Researcher: The surface in question is a patch of helices and neighbouring strands on a bacterial RelE/StbE family mRNA interferase toxin, and the binder is a nanobody.

Target: MVLFLTKTFQKNFQKLPKNIQTKVENSLRKIHLNPYTGKKLLGELEGEFSFRLGKYRIIYFIYREKNIWIETVRHRKDVYKKK

Starting nanobody: QVQLAETGGGLVQPGGARTLSCAASESISSLYSTGWYRQAPGKPRELVAEIFQVGIKIYGDSLKGRFTISRDNAANTVNLQMNNLAPEDTALYYCNAFSADGRNPDQYWGQGTQVTVSS

Co-folded model of the target and the binder:
Amino acid sequence: MVLFLTKTFQKNFQKLPKNIQTKVENSLRKIHLNPYTGKKLLGELEGEFSFRLGKYRIIYFIYREKNIWIETVRHRKDVYKKK
Amino acid sequence: QVQLAETGGGLVQPGGARTLSCAASESISSLYSTGWYRQAPGKPRELVAEIFQVGIKIYGDSLKGRFTISRDNAANTVNLQMNNLAPEDTALYYCNAFSADGRNPDQYWGQGTQVTVSS
């Protein structure tokens, strides 16, 4: 599987403290190795996933069983408010 | 179209080091990501390392911190420094790139360079 970082994720990532950026990088490695390690969200289509990183969540989905799309990294309280 | 050319492969003794380089036909700073994959005989192709335009680096799980990916913008190359090489690192190493960010970015592969670790 191949991992893609959306522009939204890239902007979110750049605003994070450096110590959190390092933890996000390690989390992306884990998601890449096993994309089903995150929890499936109550999504509308294709099943979005959430990977927990302390107070943050990495939101991603698997497209056509080949590609992992990293959509955003955001604070836990904001995960279920936005579509 | 992005063309990728790998250099730096060859025969290496166990415990040795080697640097692979990937030259791109376009500026590497304009590519969404560039990276290295490898394939040993009888095994699926696996991620070695990837560096994204924003500087995020991802490494394959089996590398145990022995490999480092970097960009050299002046040389327009993406380099893979490999240290403490072992026979299990013997593989055909491919440079890989994704062009412009988008829902379906185009993917490009080099022809590969062989790294062989043997005494």
């Amino acid at each position: 599987m191949v991992l893609f970082l959306t522009k939204t994720f890239q902007k979110n990532f750049q605003k994070l403290p450096k110590n959190i950026q390092t933890k996000v990088e390690n989390s992306l490695r884990k998601i890449h190795l096993n994309p089903y390690t995150g929890k499936k969200l109550l999504g509308e289509l294709e099943g979005e996933f959430s990977f927990r990183l302390g107070k943050y969540r990495i939101i991603y989905f698997i497209y056509r069983e080949k590609n992992i799309w990293i959509e955003t990294v955001r604070h836990r309280k904001d995960v279920y408010k936005k579509k | 179209q992005v063309q990728l050319a790998e250099t730096g492969g060859g025969l290496v003794q166990p415990g040795g080091a080697r640097t692979l380089s990937c030259a791109a036909s376009e500026s590497i700073s304009s590519l969404y990501s560039t990276g290295w994959y490898r394939q040993a005989p009888g095994k699926p192709r696996e991620l070695v390392a990837e560096i994204f335009q924003v500087g995020i680096k991802i490494y394959g799980d089996s590398l145990k911190g022995r490999f480092t990916i970097s960009r050299d913008n002046a040389a327009n190359t993406v380099n893979l420094q490999m240290n403490n090489l072992a026979p299990e690192d013997t593989a055909l190493y491919y440079c890989n790139a994704f062009s412009a960010d988008g829902r379906n970015p185009d993917q490009y592969w080099g022809q590969g360079t062989q790294v062989t670790v043997s005494s």

Modeller: All structures and outcomes here are model predictions, untested by experiment. Numbering runs sequentially along each chain. Swaps are always in the nanobody, and the contact partners I name belong to the target.

Researcher: What does Lys57Thr/Phe98Tyr/Arg103Tyr do?

Modeller: The start has no reliable placement, so its contacts are unknown. This mutant is predicted to bind more tightly and becomes the baseline. In CDR2, Thr57 hydrogen-bonds to Glu25 and Arg29. In CDR3, Tyr98 rests on Val2 and Phe4, and Tyr103 on Phe61, Tyr63 and Trp69. Anchoring both loops may help.

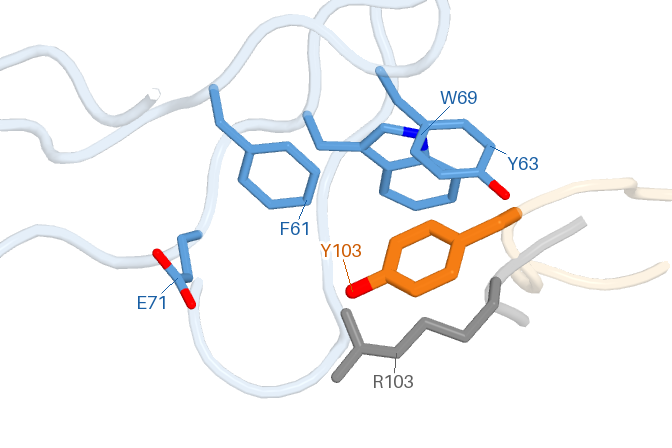
Arg103Tyr near target Phe61, Tyr63, Trp69 and Glu71, with the old side chain gray, the new orange and the target blue. Here and below, any dashes link polar atoms that lie close in one sampled model; only those that persist from model to model count as bonds in the text.

Researcher: And Val54Ser/Ile56Ala/Ile58Leu?

Modeller: These CDR2 residues cover the helices: Val54 meets Gln10, Phe13 and Gln14; Ile56 meets Leu5, Phe9, Phe13, Glu25 and Leu28; Ile58 meets Leu28, Arg29 and His32. Predicted affinity falls sharply, and the placement becomes unreliable. Shrinking 54 and 56 probably removes too much hydrophobic contact.

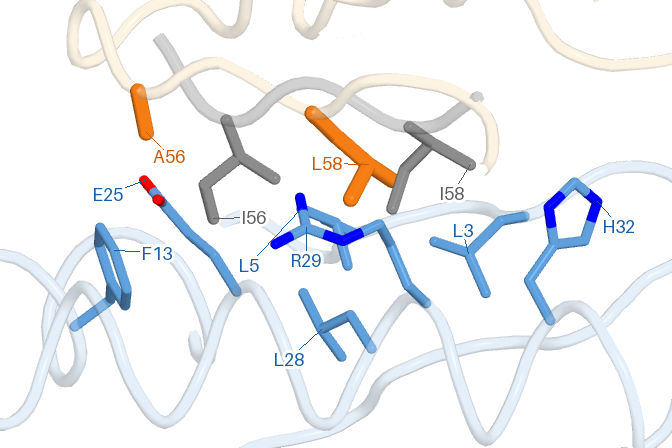
Ile56Ala and Ile58Leu near target Phe13, Leu28, Arg29 and His32.

Researcher: What about Tyr32Asp, in CDR1?

Modeller: Tyr32 lies against Phe4 and Leu5, hydrogen-bonding to Leu5's backbone. The modelled interaction gets stronger, and we keep the swap. Asp32 forms a salt bridge with Lys7, which likely outweighs the lost ring. The nanobody's Tyr103 also gains a hydrogen bond to Glu71.

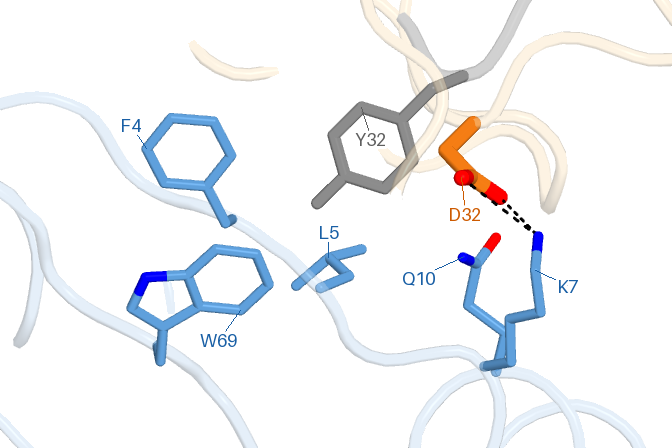
Tyr32Asp near target Phe4, Leu5 and Lys7.

Researcher: Ile58Thr/Tyr98Arg/Tyr103Phe?

Modeller: Ile58 covers Leu28, Arg29 and His32, while Tyr98 meets Phe4 and Leu5's backbone. Tyr103 contacts Phe61, Trp69 and Glu71. This is expected to be a much weaker binder. Arg98 still reaches Phe4, but Thr58 only grazes the target, and Phe103 lacks the hydroxyl for Glu71. Either loss could matter.

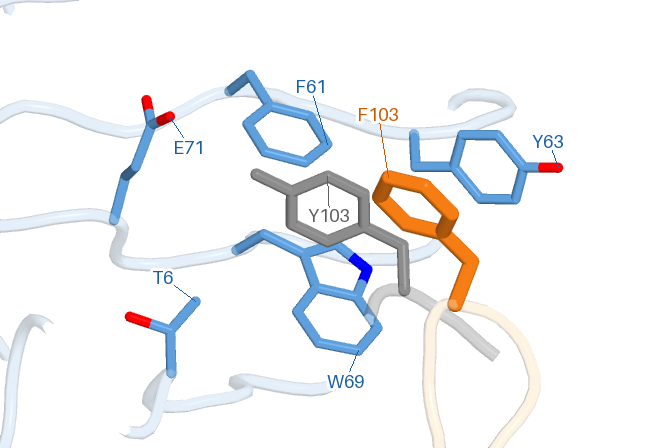
Tyr103Phe near target Phe61, Trp69 and Glu71.

Researcher: How does Tyr98Lys/Ala100Ile fare?

Modeller: Tyr98 again starts against Phe4 and Leu5's backbone, and Ala100 touches Trp69. Predicted affinity rises, giving a new baseline. Lys98 retains only Phe4, while Ile100 spans Phe4 and Trp69. A larger aliphatic group plausibly suits those rings, though either swap could contribute.

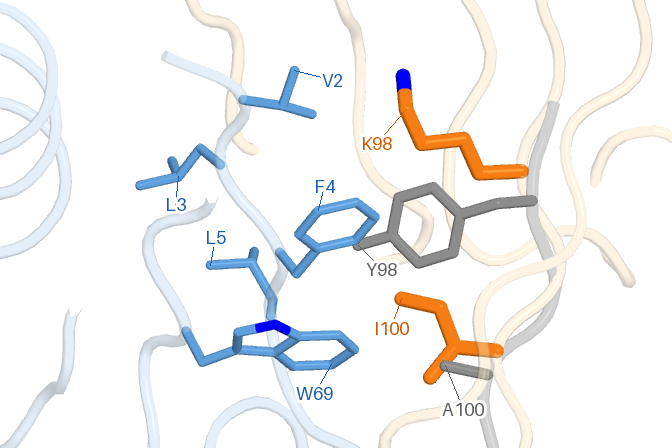
Tyr98Lys and Ala100Ile near target Phe4 and Trp69.

Researcher: Asp32Gly/Tyr103Phe?

Modeller: Asp32 pairs with Lys7, and Tyr103 lies on Phe61 and Trp69 while bonding to Glu71. The mutant is far less likely to bind, by the model. Gly32 makes no lasting contact, Phe103 keeps only Trp69, and the nanobody's Lys98 and Ile100 lose their contacts. Removing two polar anchors may loosen the neighbouring packing.

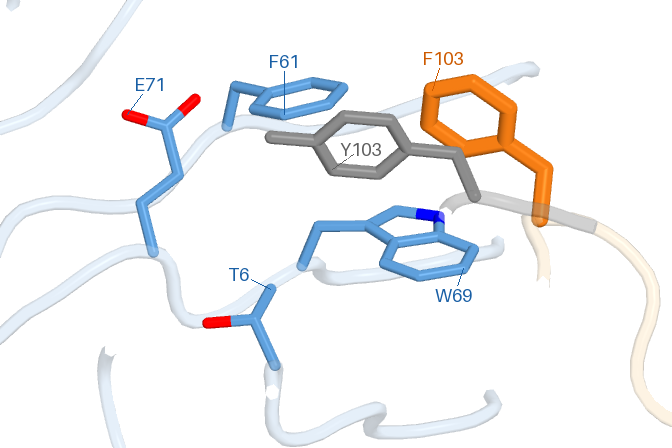
Tyr103Phe beside target Phe61, Trp69 and Glu71.

Researcher: What happens with Asn104Arg/Pro105Val?

Modeller: Asn104 brushes Trp69, and Pro105 sits against Phe4 and Trp69. The mutant is predicted to bind more tightly, so both swaps carry forward. Val105 keeps proline's partners, Arg104 has no consistent partner, and the nanobody's Asp32 adds a hydrogen bond to Gln10. The local contacts don't explain the gain.

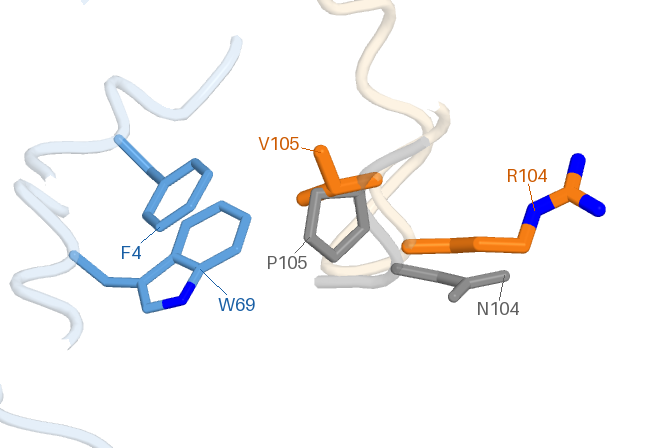
Pro105Val and Asn104Arg near target Phe4 and Trp69.

Researcher: Asp32Ser/Glu50Tyr?

Modeller: Asp32 holds Lys7 and Gln10, whereas Glu50 only skims Leu3. The modelled interaction gets much weaker. Ser32 just grazes Leu5, and Tyr50 finds no lasting partner. As with glycine at 32, the missing salt bridge is a likely cause, though neither swap comes alone.

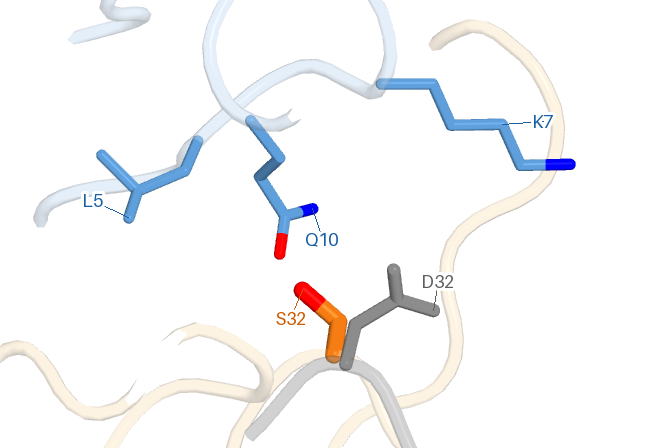
Asp32Ser near target Leu5, Lys7 and Gln10.

Researcher: What about Tyr59Phe?

Modeller: Tyr59 lightly touches Arg29 and His32. Predicted affinity is essentially unchanged, and the baseline stays. Phe59 makes the same faint contacts, so the hydroxyl seems dispensable.

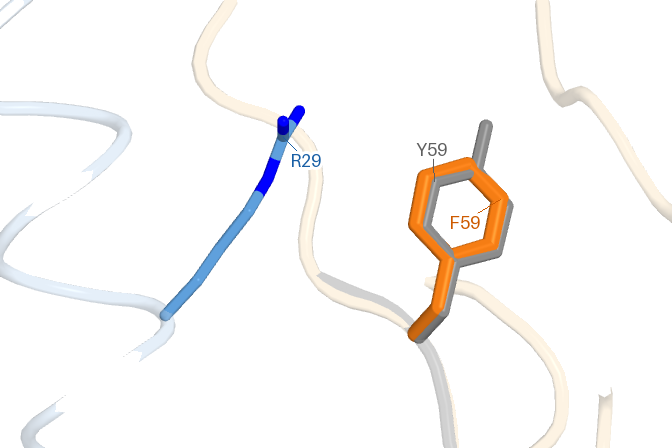
Tyr59Phe near target Arg29.

Researcher: Ile56Met/Lys98Ile?

Modeller: Ile56 nestles among Phe9, Phe13, Glu25 and Leu28, and Lys98 lies on Phe4. This is expected to be a far weaker binder, with no dependable placement. Flexible methionine may fit the pocket less well than branched isoleucine, but Ile98 could also be responsible.

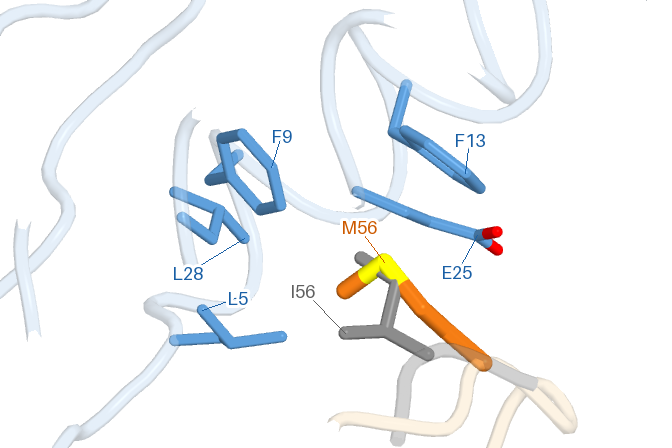
Ile56Met near target Phe9, Phe13, Glu25 and Leu28.

Researcher: And Gln53Val/Ile58Leu?

Modeller: Gln53 grazes Gln10, and Ile58 covers Leu28, Arg29 and His32. Predicted affinity holds level, so neither swap is kept. Val53 stays peripheral, while Leu58 trades Leu28 for Leu3. This tolerance suggests that Val54Ser, Ile56Ala or both caused the earlier drop.

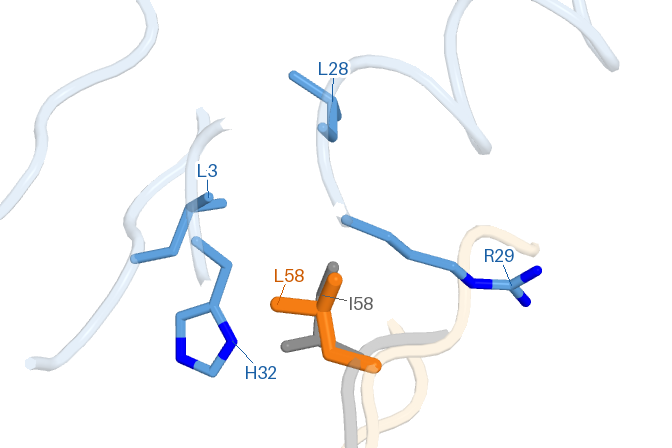
Ile58Leu near target Leu3, Leu28, Arg29 and His32.

Researcher: Tyr59Gln?

Modeller: Tyr59 has only its light contacts with Arg29 and His32. The modelled interaction stays about the same, as does the baseline. Gln59 just brushes His32, so the ring also appears unnecessary.

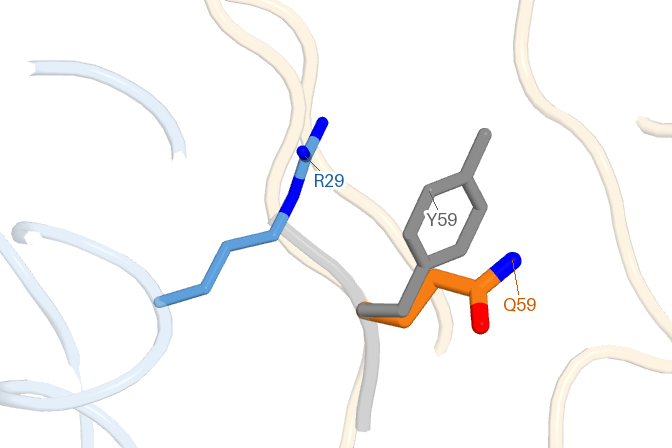
Tyr59Gln near target Arg29.

Researcher: How about Val54Ile/Lys98Phe?

Modeller: Val54 meets Gln10, Phe13 and Gln14, and Lys98 meets Phe4. The mutant is predicted to bind more weakly. Yet Ile54 keeps those partners and adds Leu5, and Phe98 still reaches Phe4. The contacts give no clear reason.

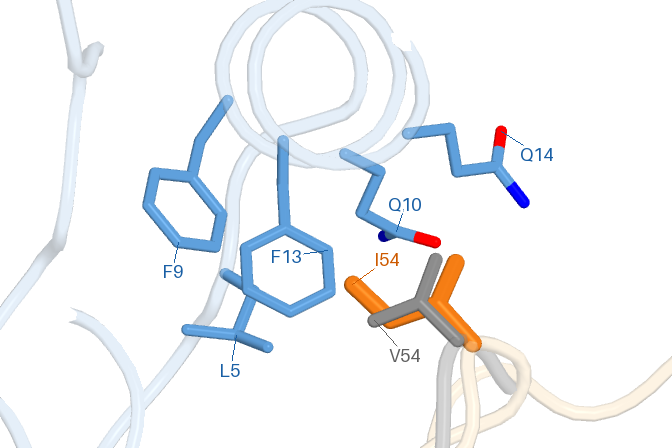
Val54Ile near target Leu5, Gln10, Phe13 and Gln14.

Researcher: Phe52Val/Val54Tyr?

Modeller: Phe52 covers Leu3 and Leu5, and Val54 sits against Gln10, Phe13 and Gln14. Predicted affinity falls steeply, and the model cannot place the nanobody reliably. Valine may leave a gap at 52, or tyrosine may crowd the helix at 54.

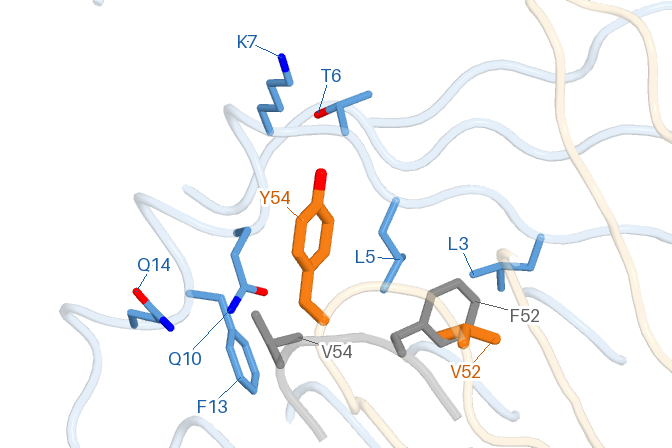
Val54Tyr and Phe52Val near target Leu3, Leu5, Gln10 and Phe13.

Researcher: What of Ser29Thr/Gln53Val/Ile58Leu?

Modeller: Ser29 has no regular partner, Gln53 skims Gln10, and Ile58 meets Leu28, Arg29 and His32. The mutant is about as likely to bind, by the model, and is set aside. Thr29 stays clear, Val53 skims Gln10, and Leu58 again substitutes Leu3 for Leu28, apparently an even trade.

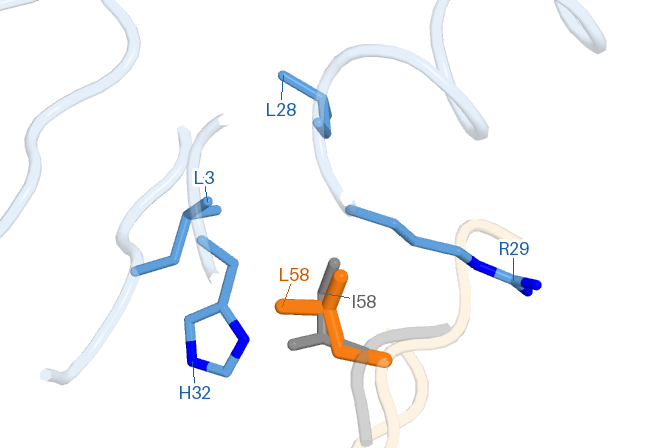
Ile58Leu beside target Leu3, Leu28, Arg29 and His32.

Researcher: Tyr59Glu/Tyr103Asp?

Modeller: Tyr59 grazes Arg29 and His32; Tyr103 lies against Phe61 and Trp69 and bonds to Glu71. The modelled interaction gets weaker. Glu59 brushes His32, while Asp103 loses all lasting contact. Since 59 tolerates other swaps, the likelier cause is Asp103, which lacks the ring and may repel Glu71.

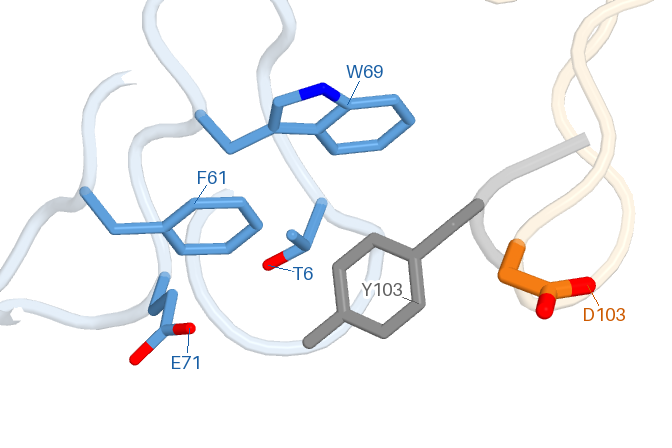
Tyr103Asp near target Phe61, Trp69 and Glu71.

Researcher: Gly102Leu?

Modeller: Gly102 makes glancing contact with Trp69. Predicted affinity hardly moves, and the baseline stands. Leu102 is just as marginal, so its bulk probably goes unused.

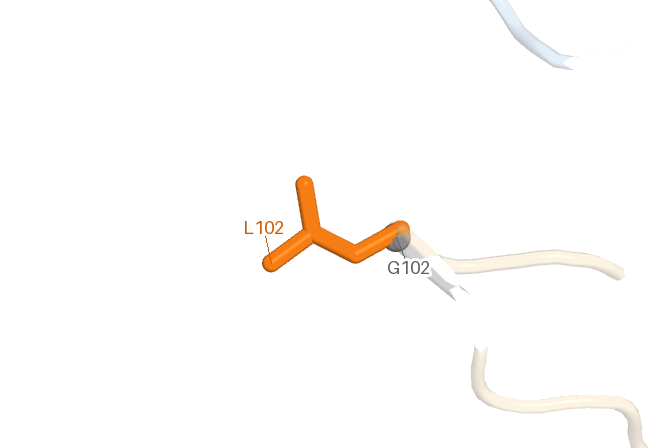
Gly102Leu, with no target residue near enough to draw.

Researcher: And Thr34Ile/Ile58Leu?

Modeller: Thr34 has no consistent partner, and Ile58 covers Leu28, Arg29 and His32. This is expected to be a comparable binder, so it is not adopted. Ile34 stays off the target, and Leu58 meets Leu3, Arg29 and His32, seemingly an equivalent fit.

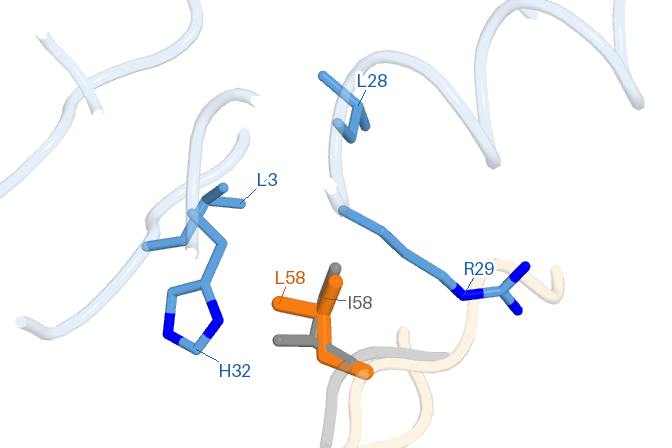
Ile58Leu against target Leu3, Leu28, Arg29 and His32.

Researcher: Which design comes out best?

Modeller: The baseline carrying Tyr32Asp/Lys57Thr/Phe98Lys/Ala100Ile/Arg103Tyr/Asn104Arg/Pro105Val. It is predicted to bind far more tightly than the start, with a confidently modelled interface.

Final nanobody: QVQLAETGGGLVQPGGARTLSCAASESISSLDSTGWYRQAPGKPRELVAEIFQVGITIYGDSLKGRFTISRDNAANTVNLQMNNLAPEDTALYYCNAKSIDGYRVDQYWGQGTQVTVSS

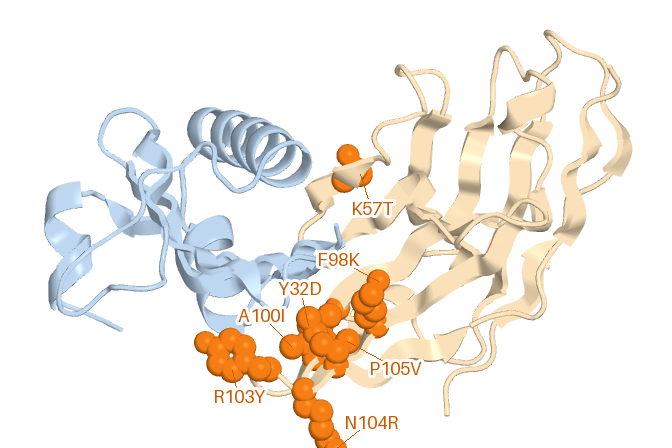
The final complex, with the target pale blue, the nanobody pale orange and side chains that differ from the start as orange spheres.

Researcher: So what does this target want from a binder?

Modeller: The predictions favor two hydrophobic patches with polar anchors. In the nanobody's CDR2, they favor Phe52 over the target's Leu3 and Leu5, compact branched Val54 and Ile56 around its Phe13, and isoleucine or leucine at 58. In CDR3, aliphatic Ile100 and Val105 cover the target's Phe4 and Trp69, with Lys98 alongside Phe4.

The anchors are an acidic Asp32 for the target's Lys7, Thr57 hydrogen-bonding to Glu25 and Arg29, and Tyr103, offering a ring to Phe61 and Trp69 and a hydroxyl to Glu71.

The predictions argue against resizing or reshaping nanobody positions 52, 54 and 56, putting threonine at 58, neutralising Asp32 or replacing Tyr103, although that evidence comes largely from combined swaps. The swaps at peripheral positions 29, 34, 53, 59 and 102 bring no predicted gain.